Researcher: The target is UPF0235 protein I1E95_04230 from Synechococcales: MTASESIALWIQPRSRRNEVVGLRDDAVVIRLTAQPVEGAANEALQRFIAERLGVAASRVALVRGQSSRRKWIAVEGFSVDEVRCALLGLRGRQK

The starting binder is an antibody Fv: VH: QITLKESGPTLVKPTQTLTLTCTFSGFDDNDYLVRDSWIRQPPGKALEWLASISAFGNQYNNPSLKSRLTVTKDTSKNQVVLTMTNMDPVDTATYYCARWDWLPGRGWRFDIWGQGTLVTVSS VL: DIQMTQSPSSLSTSVGDRVTITCRASQDIDNYLAWYQQKPGKAPKLLIYAADRLQSGVASRFSGSGSGTDFTFTISSLQPEDVATYFCQQSYRLILTFGQGTKLEIK

Computed backbone of the complex, before any changes:
């Protein structure tokens, strides 16, 4: 996977709940209850994204930013646009 | 709620290319996180997923048929088109279009199906 | 590909009886499993998704359970209109696969 096929995230650790906050500099802002170190936060992030998309956690890869609040993820079998929409909860309507 | 309807030939000769069109009508309340899909069912046999296309134009094809399938979407006509090359009598099946859609808190499912169209491949 | 194997292949029972159909996945698919009903000449109708969640508008006599590799679909009290073929389907991986079906008839 290349960086052009991944979606950028901003992680806000030590939050009261896991949630998607919005956008910051074209990155999706996510609050996590977990600490941002030791792999536990990365695993919590992967589970959160997988649950939000309705896919197995093994399909969510942390591509870049393993030890940073700025992270890039990719989801096997999904496009960047699909992942972004699912994370932001966007449902378009055509009337 | 949207409805889906398949159209195209019902009889195709071996080696010919099949083109099927799925036409959408009605209100579409989930047009970003959907994959419009083609699924076939040979008489008396299991359903087989063929291909899907996302709202963003990403194509997802069953690898067992990958070189034979093209799926395209024309949003101006509310149509999704399947092209399947080199048809063979074993490809005789009812072809369905169906929407694989996502809803918050519910995940992904095939909730909306067309009525299907039987395609017979025979000399 | 993940193979989905249903049991039994056919079943004949009486109105009011409890019906149980099983589906086995060739690998762990967590709860990414759906059940469909298909009547002759008709498209499949979604009944259960995420292994045990009832689709909106579906009668409560239908239920599902299981996770991992072994899944069960149940009709608590068979009704005449439930004569159909029932399929499971996994969505754990990109390549979606369906069970071969269980034909349900009334004696």
């Amino acid at each position: 996977m290349t960086a052009s096929e991944s979606i950028a995230l901003w992680i806000q650790p030590r939050s009261r709940r896991n949630e998607v906050v919005g956008l910051r500099d074209d990155a999706v802002v996510i609050r996590l209850t977990a600490q941002p170190v030791e792999g536990a936060a990365n695993e919590a992030l992967q589970r959160f994204i997988a649950e939000r998309l309705g896919v197995a956690a093994s399909r969510v890869a942390l591509v870049r930013g393993q030890s940073s609040r700025r992270k890039w993820i990719a989801v096997e079998g999904f496009s960047v646009d699909e992942v972004r929409c699912a994370l932001l909860g966007l449902r378009g309507r055509q009337k | 709620q949207i409805t889906l309807k398949e159209s195209g030939p019902t009889l195709v000769k071996p080696t010919q290319t099949l083109t099927l069109t799925c036409t959408f009508s009605g209100f579409d309340d989930n047009d970003y996180l959907v994959r419009d899909s083609w699924i076939r069912q040979p008489p008396g046999k299991a359903l087989e997923w063929l291909a899907s296309i996302s709202a963003f134009g990403n194509q997802y094809n069953n690898p067992s048929l990958k070189s034979r399938l093209t799926v395209t979407k024309d949003t101006s006509k509310n149509q999704v088109v399947l092209t399947m090359t080199n048809m063979d009598p074993v490809d005789t099946a009812t072809y369905y279009c169906a929407r694989w859609d996502w809803l918050p808190g519910r995940g992904w499912r095939f909730d909306i199906w067309g009525q299907g169209t039987l395609v017979t491949v025979s000399s | 590909d993940i193979q989905m194997t249903q049991s039994p292949s056919s079943l004949s029972t009486s109105v009011g009886d409890r019906v149980t159909i099983t589906c086995r996945a060739s690998q762990d698919i967590d709860n990414y499993l759906a059940w469909y009903q298909q009547k002759p000449g008709k498209a499949p109708k979604l009944l259960i998704y995420a292994a045990d969640r009832l689709q909106s508008g579906v009668a409560s006599r239908f239920s599902g359970s299981g996770s991992g590799t072994d899944f069960t679909f149940t009709i608590s009290s068979l009704q005449p209109e439930d004569v159909a073929t029932y399929f499971c389907q996994q969505s754990y991986r990109l390549i979606l696969t369906f069970g071969q079906g269980t034909k349900l008839e009334i004696k």

Where do they meet?

Modeller: The site covers helices and loops around target residues 51–59 and 76–86, plus the C-terminal tail. H: and L: mark the antibody's heavy and light chains, each numbered sequentially; target residues have no prefix. All structures and effects here are model predictions, untested by experiment.

Researcher: What does H:p.Asp31Trp do in CDR-H1?

Modeller: It is predicted to be harmless, without benefit. Aspartate rests against Gly92; tryptophan adds a backbone hydrogen bond there and reaches Arg93 and Gln94. Extra contact with the tail seems worth little, and the start remains the working design.

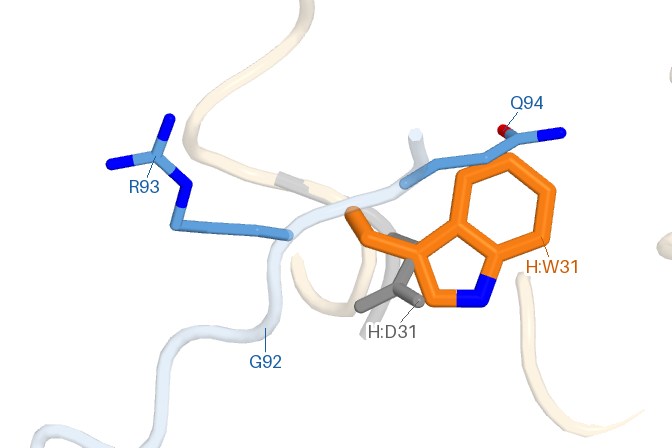
H:p.Asp31Trp beside Gly92, Arg93 and Gln94, with the old side chain gray, the new one orange and target residues blue. Here and below, any dashes link polar atoms that lie close in one sampled model; the text follows the consensus of the predictions, so the two can differ.

Researcher: And H:p.Trp102Gly in CDR-H3?

Modeller: It is expected to enhance affinity and joins the working design. Tryptophan's hydrogen bond to the Arg52 backbone and packing against Ala86 disappear, and H:Asn30 and H:Tyr32 leave Arg91. Glycine has no lasting contact, but H:Gly105 gains a backbone hydrogen bond with Glu51. A small, flexible residue may let the loop settle better.

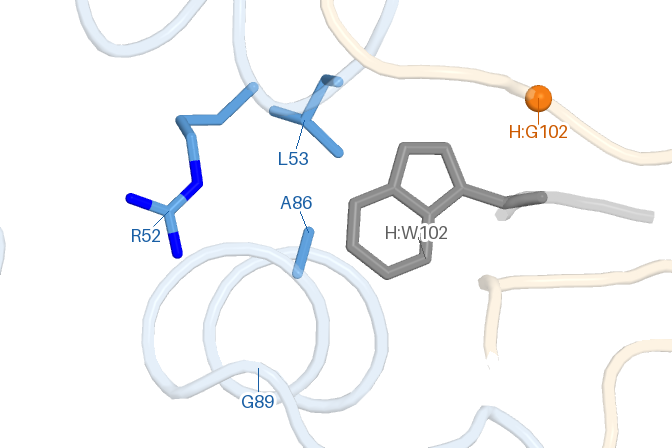
H:p.Trp102Gly with target Arg52, Leu53, Ala86 and Gly89.

Researcher: What about H:p.Asp29Leu together with L:p.Tyr92Met?

Modeller: This variant is a better predicted binder, so both mutations carry forward. H:29, in CDR-H1, has no stable contact before or after. In CDR-L3, methionine keeps tyrosine's packing against Ala56 but loses its hydrogen bond to Ser58. Elsewhere, H:Tyr32 regains Arg91, H:Leu33 moves from Glu82 to Leu53, and the L:Leu94 backbone bonds to Glu76, while some packing at Phe78 and Ser79 goes. This comparison alone credits neither mutation.

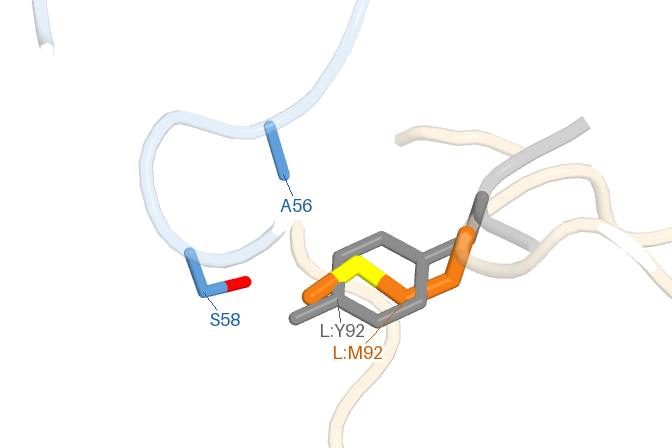
L:p.Tyr92Met with target Ala56 and Ser58.

Researcher: How does H:p.Asp101Asn fare?

Modeller: Predicted affinity is about unchanged, and aspartate stays. Neutralizing this CDR-H3 residue removes a salt bridge to Arg91, and H:Asn30 leaves Gln94, again suggesting that tail contacts count for little.

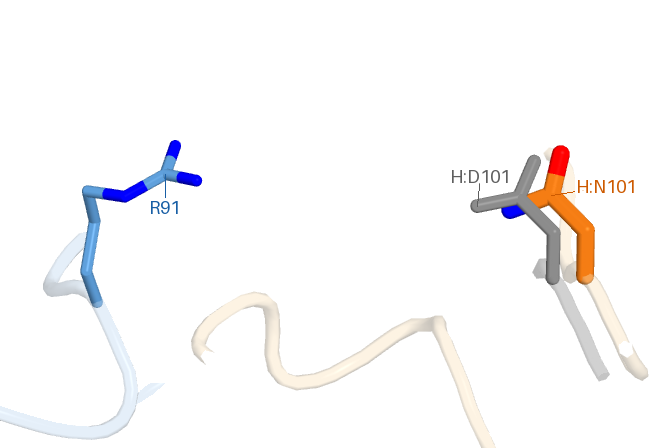
H:p.Asp101Asn with target Arg91.

Researcher: And H:p.Asn30Asp?

Modeller: It is predicted to be harmless, but is not adopted. This CDR-H1 residue trades contact with Gln94 for packing and a backbone hydrogen bond at Gly92, apparently an even exchange.

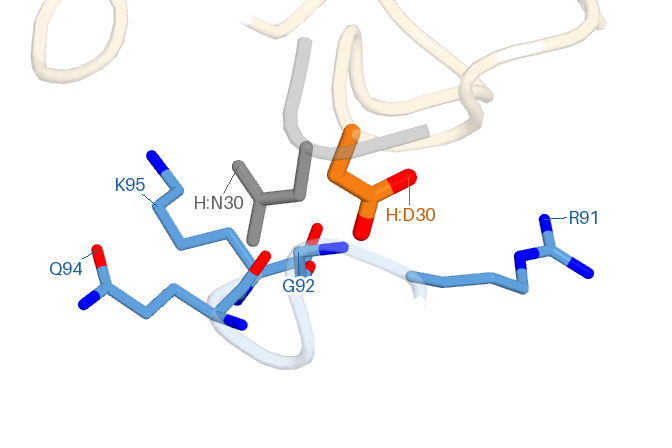
H:p.Asn30Asp with target Arg91, Gly92, Gln94 and Lys95.

Researcher: What happens with H:p.Arg35Met?

Modeller: It is expected to reduce affinity greatly, so arginine stays. From CDR-H1, arginine forms a salt bridge with Glu82 and a hydrogen bond to the Gly77 backbone. Methionine's uncharged side chain can supply neither, and the variant cannot be placed reliably on the target.

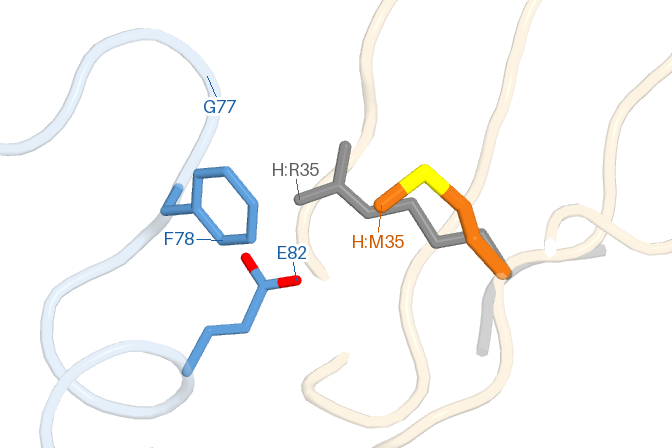
H:p.Arg35Met laid onto the working design's pose, with target Gly77, Phe78 and Glu82.

Researcher: What about L:p.Arg93Lys in CDR-L3?

Modeller: It is a far poorer predicted binder and is set aside. Arginine lies against Glu76 and forms a salt bridge, whereas lysine only grazes Arg59. The L:Leu94 bond to Glu76 and the H:Asn30 contact with Gln94 also go. Charge alone seems insufficient; arginine's reach and flat guanidinium group probably matter.

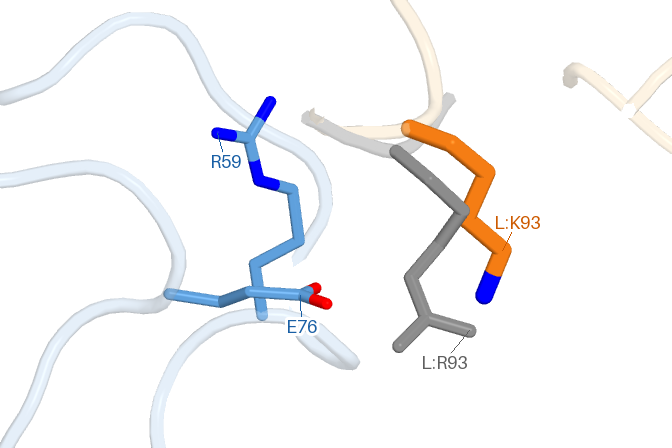
L:p.Arg93Lys with target Arg59 and Glu76.

Researcher: And H:p.Asn58Pro with H:p.Leu103Phe?

Modeller: The pair is predicted to be very harmful, and neither is kept. In CDR-H2, proline loses asparagine's hydrogen bond to Ser79. In CDR-H3, leucine merely brushes Gly54, while phenylalanine lies against Ala86 and Arg91. The binder shifts: H:Leu33 exchanges Leu53 for Glu82 and Ala86, H:Tyr32 leaves Cys85, and H:Pro104 leaves Arg52. Proline's rigidity, phenylalanine's bulk or both could be responsible.

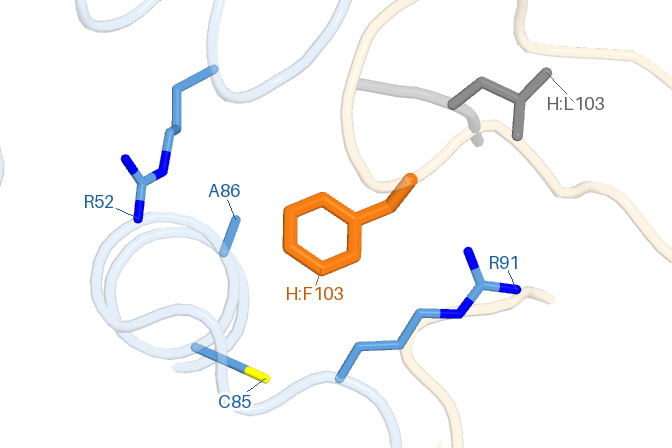
H:p.Leu103Phe with target Arg52, Cys85, Ala86 and Arg91, the old binder laid onto the new pose.

Researcher: How about H:p.Ser54Trp with H:p.Phe56Gly?

Modeller: Together they are expected to reduce affinity sharply and are dropped. In CDR-H2, serine sits against Glu82 and phenylalanine covers Asp81, Glu82 and Cys85. The variant has no dependable binding orientation. Tryptophan may crowd the helix while glycine removes a packing surface, but their effects cannot be separated.

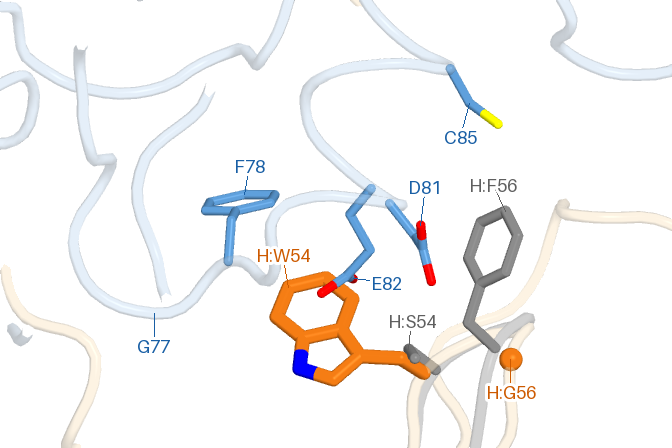
H:p.Ser54Trp and H:p.Phe56Gly laid onto the working design's pose, with target Gly77, Phe78, Asp81, Glu82 and Cys85.

Researcher: What do H:p.Gly102Asp and H:p.Gly107Lys do together?

Modeller: They give a poorer predicted binder, so both glycines stay. Aspartate turns a marginal contact with Arg91 into a salt bridge, while lysine loses glycine's faint touch on Gly54. H:Asn58 gains a hydrogen bond to Glu82, but H:Pro104 and H:Gly105 release Arg52 and Glu51. CDR-H3 may need one or both glycines to fit there.

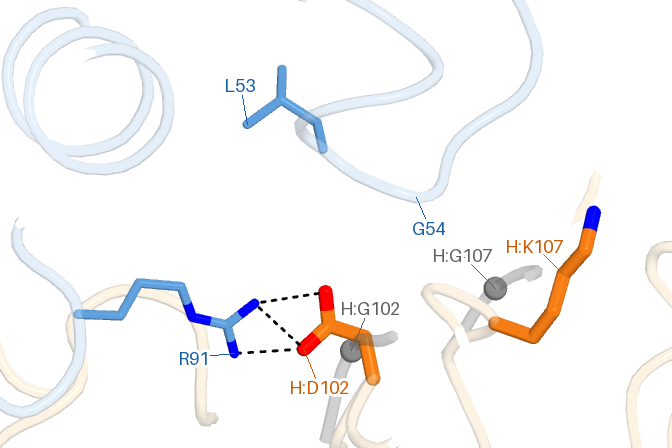
H:p.Gly102Asp and H:p.Gly107Lys with target Leu53, Gly54 and Arg91.

Researcher: And H:p.Gly105Tyr in that loop?

Modeller: It is predicted to be harmless, but is not retained. Tyrosine preserves the backbone bond with Glu51, packs against Glu51 and Arg52, and hydrogen-bonds to Arg52, while H:Asn30 leaves Gln94. The contacts do not explain the lack of gain.

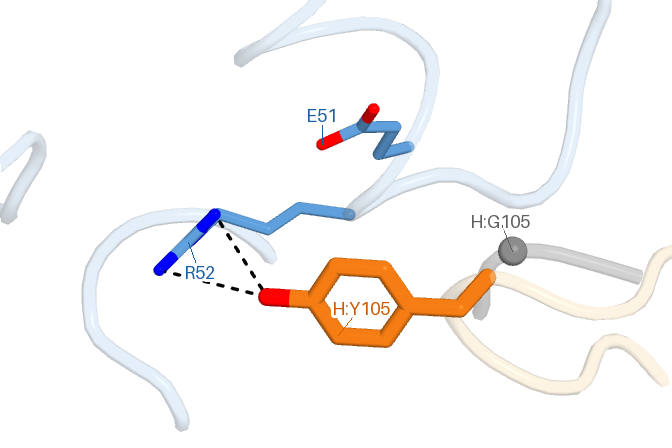
H:p.Gly105Tyr with target Glu51 and Arg52.

Researcher: What does L:p.Tyr32His do in CDR-L1?

Modeller: It is expected to reduce affinity greatly, so tyrosine stays. Tyrosine lies against Val55 and Ala56 and hydrogen-bonds to both backbones. Histidine keeps only the Val55 packing, probably being too short to replace the hydroxyl. H:Leu33 also moves from Leu53 to Ala86, H:Pro104 leaves Arg52, and L:Leu94 loses its bond to Glu76.

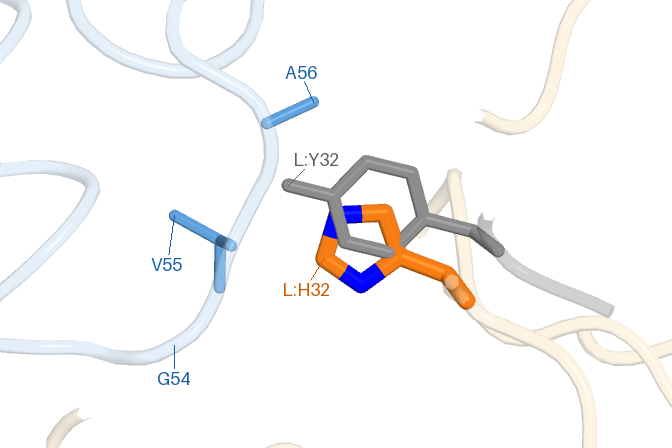
L:p.Tyr32His with target Gly54, Val55 and Ala56.

Researcher: And on the heavy chain, H:p.Tyr32Val?

Modeller: This CDR-H1 mutation is predicted to be helpful and enters the working design. Tyrosine touches Cys85, Ala86, Leu90 and Arg91; valine sits against Glu82, Cys85 and Ala86, and H:Asn30 leaves Gln94. A compact hydrophobic side chain may fit this helix face better.

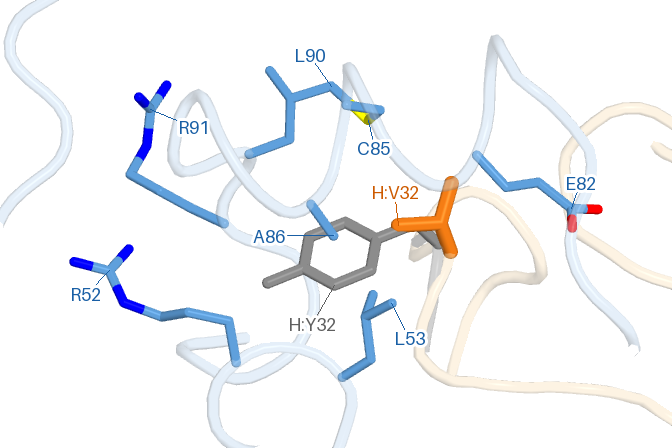
H:p.Tyr32Val with target residues including Glu82, Cys85, Ala86, Leu90 and Arg91.

Researcher: What about the reversal L:p.Met92Tyr?

Modeller: It is a comparable predicted binder, and methionine stays. Both residues contact Ala56, and tyrosine restores the Ser58 hydrogen bond. This suggests that H:p.Asp29Leu supplies the earlier paired gain, although the background now differs and no direct contact explains it.

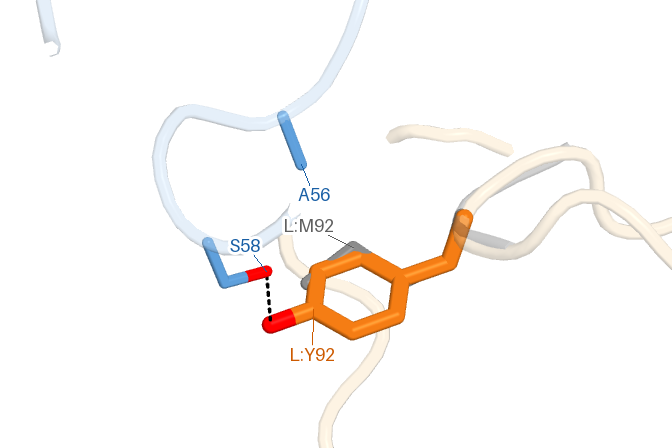
L:p.Met92Tyr with target Ala56 and Ser58.

Researcher: And next to it, L:p.Ser91Asn?

Modeller: The mutation is predicted to be neutral and is not kept. Either residue only skims Arg59, so probably little is at stake.

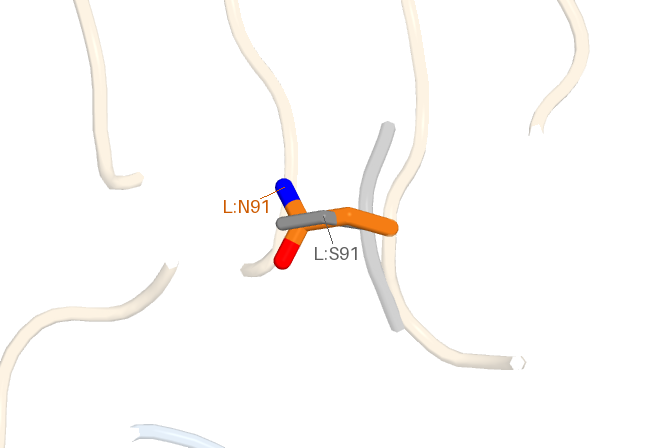
L:p.Ser91Asn, with no target residue near enough to draw.

Researcher: How does H:p.Arg35Ser fare?

Modeller: It is predicted to be very harmful and is rejected. Serine loses arginine's bonds to Gly77 and Glu82. The binder shifts, H:Tyr60 stops packing against Glu82, and L:Tyr32 loses its bond to the Ala56 backbone. Since neither methionine nor serine substitutes, this position seems to need a long, positive hydrogen-bond donor.

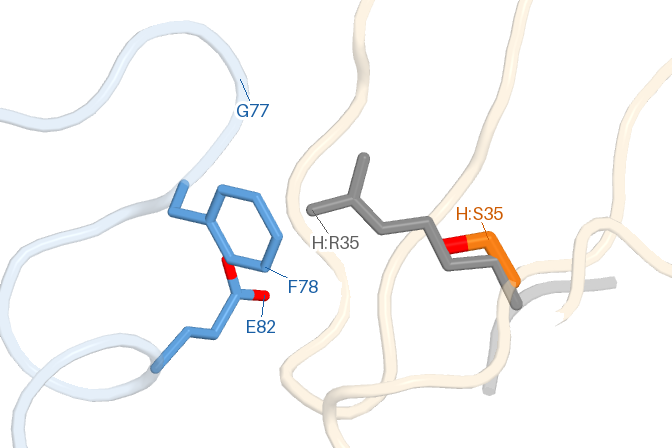
H:p.Arg35Ser with target Gly77, Phe78 and Glu82.

Researcher: Which design ranks highest overall?

Modeller: The one carrying H:p.Asp29Leu, H:p.Tyr32Val, H:p.Trp102Gly and L:p.Tyr92Met. It is a far better predicted binder than the start, with a confidently modelled interface.

Its sequence is: VH: QITLKESGPTLVKPTQTLTLTCTFSGFDLNDVLVRDSWIRQPPGKALEWLASISAFGNQYNNPSLKSRLTVTKDTSKNQVVLTMTNMDPVDTATYYCARWDGLPGRGWRFDIWGQGTLVTVSS VL: DIQMTQSPSSLSTSVGDRVTITCRASQDIDNYLAWYQQKPGKAPKLLIYAADRLQSGVASRFSGSGSGTDFTFTISSLQPEDVATYFCQQSMRLILTFGQGTKLEIK

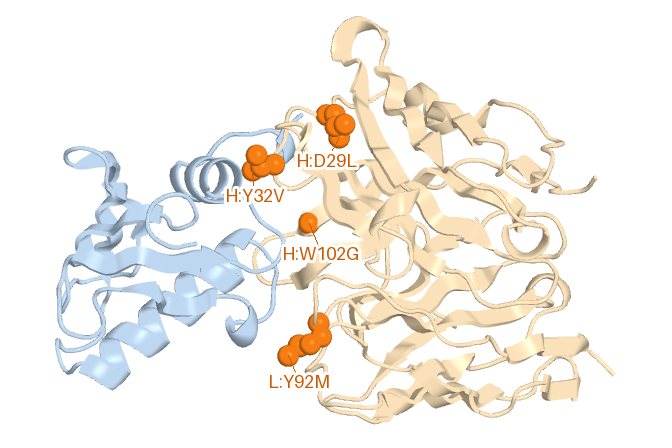
The whole final complex, with the target pale blue, the binder pale orange and side chains differing from the start as orange spheres.

Researcher: What does this target want from a binder?

Modeller: The predictions favor arginines at H:35 and L:93, facing Glu82 and Glu76, and tyrosine at L:32, bonding to the backbone of Val55 and Ala56. Around Ser79 and Glu82, they support keeping small H:Ser54, aromatic H:Phe56 and polar H:Asn58, though only through paired mutations. H:Tyr60 and H:Trp108 add packing and bonds to the target backbone, but no variant probes them.

They also favor compact valine at H:32, glycine at H:102 and, less certainly, leucine at H:29, while L:92 accepts methionine or tyrosine. They argue against replacing either arginine, even with lysine at L:93, shortening L:Tyr32, or charging H:102 and H:107 together. Extra contacts with the target's tail bring no predicted gain by themselves.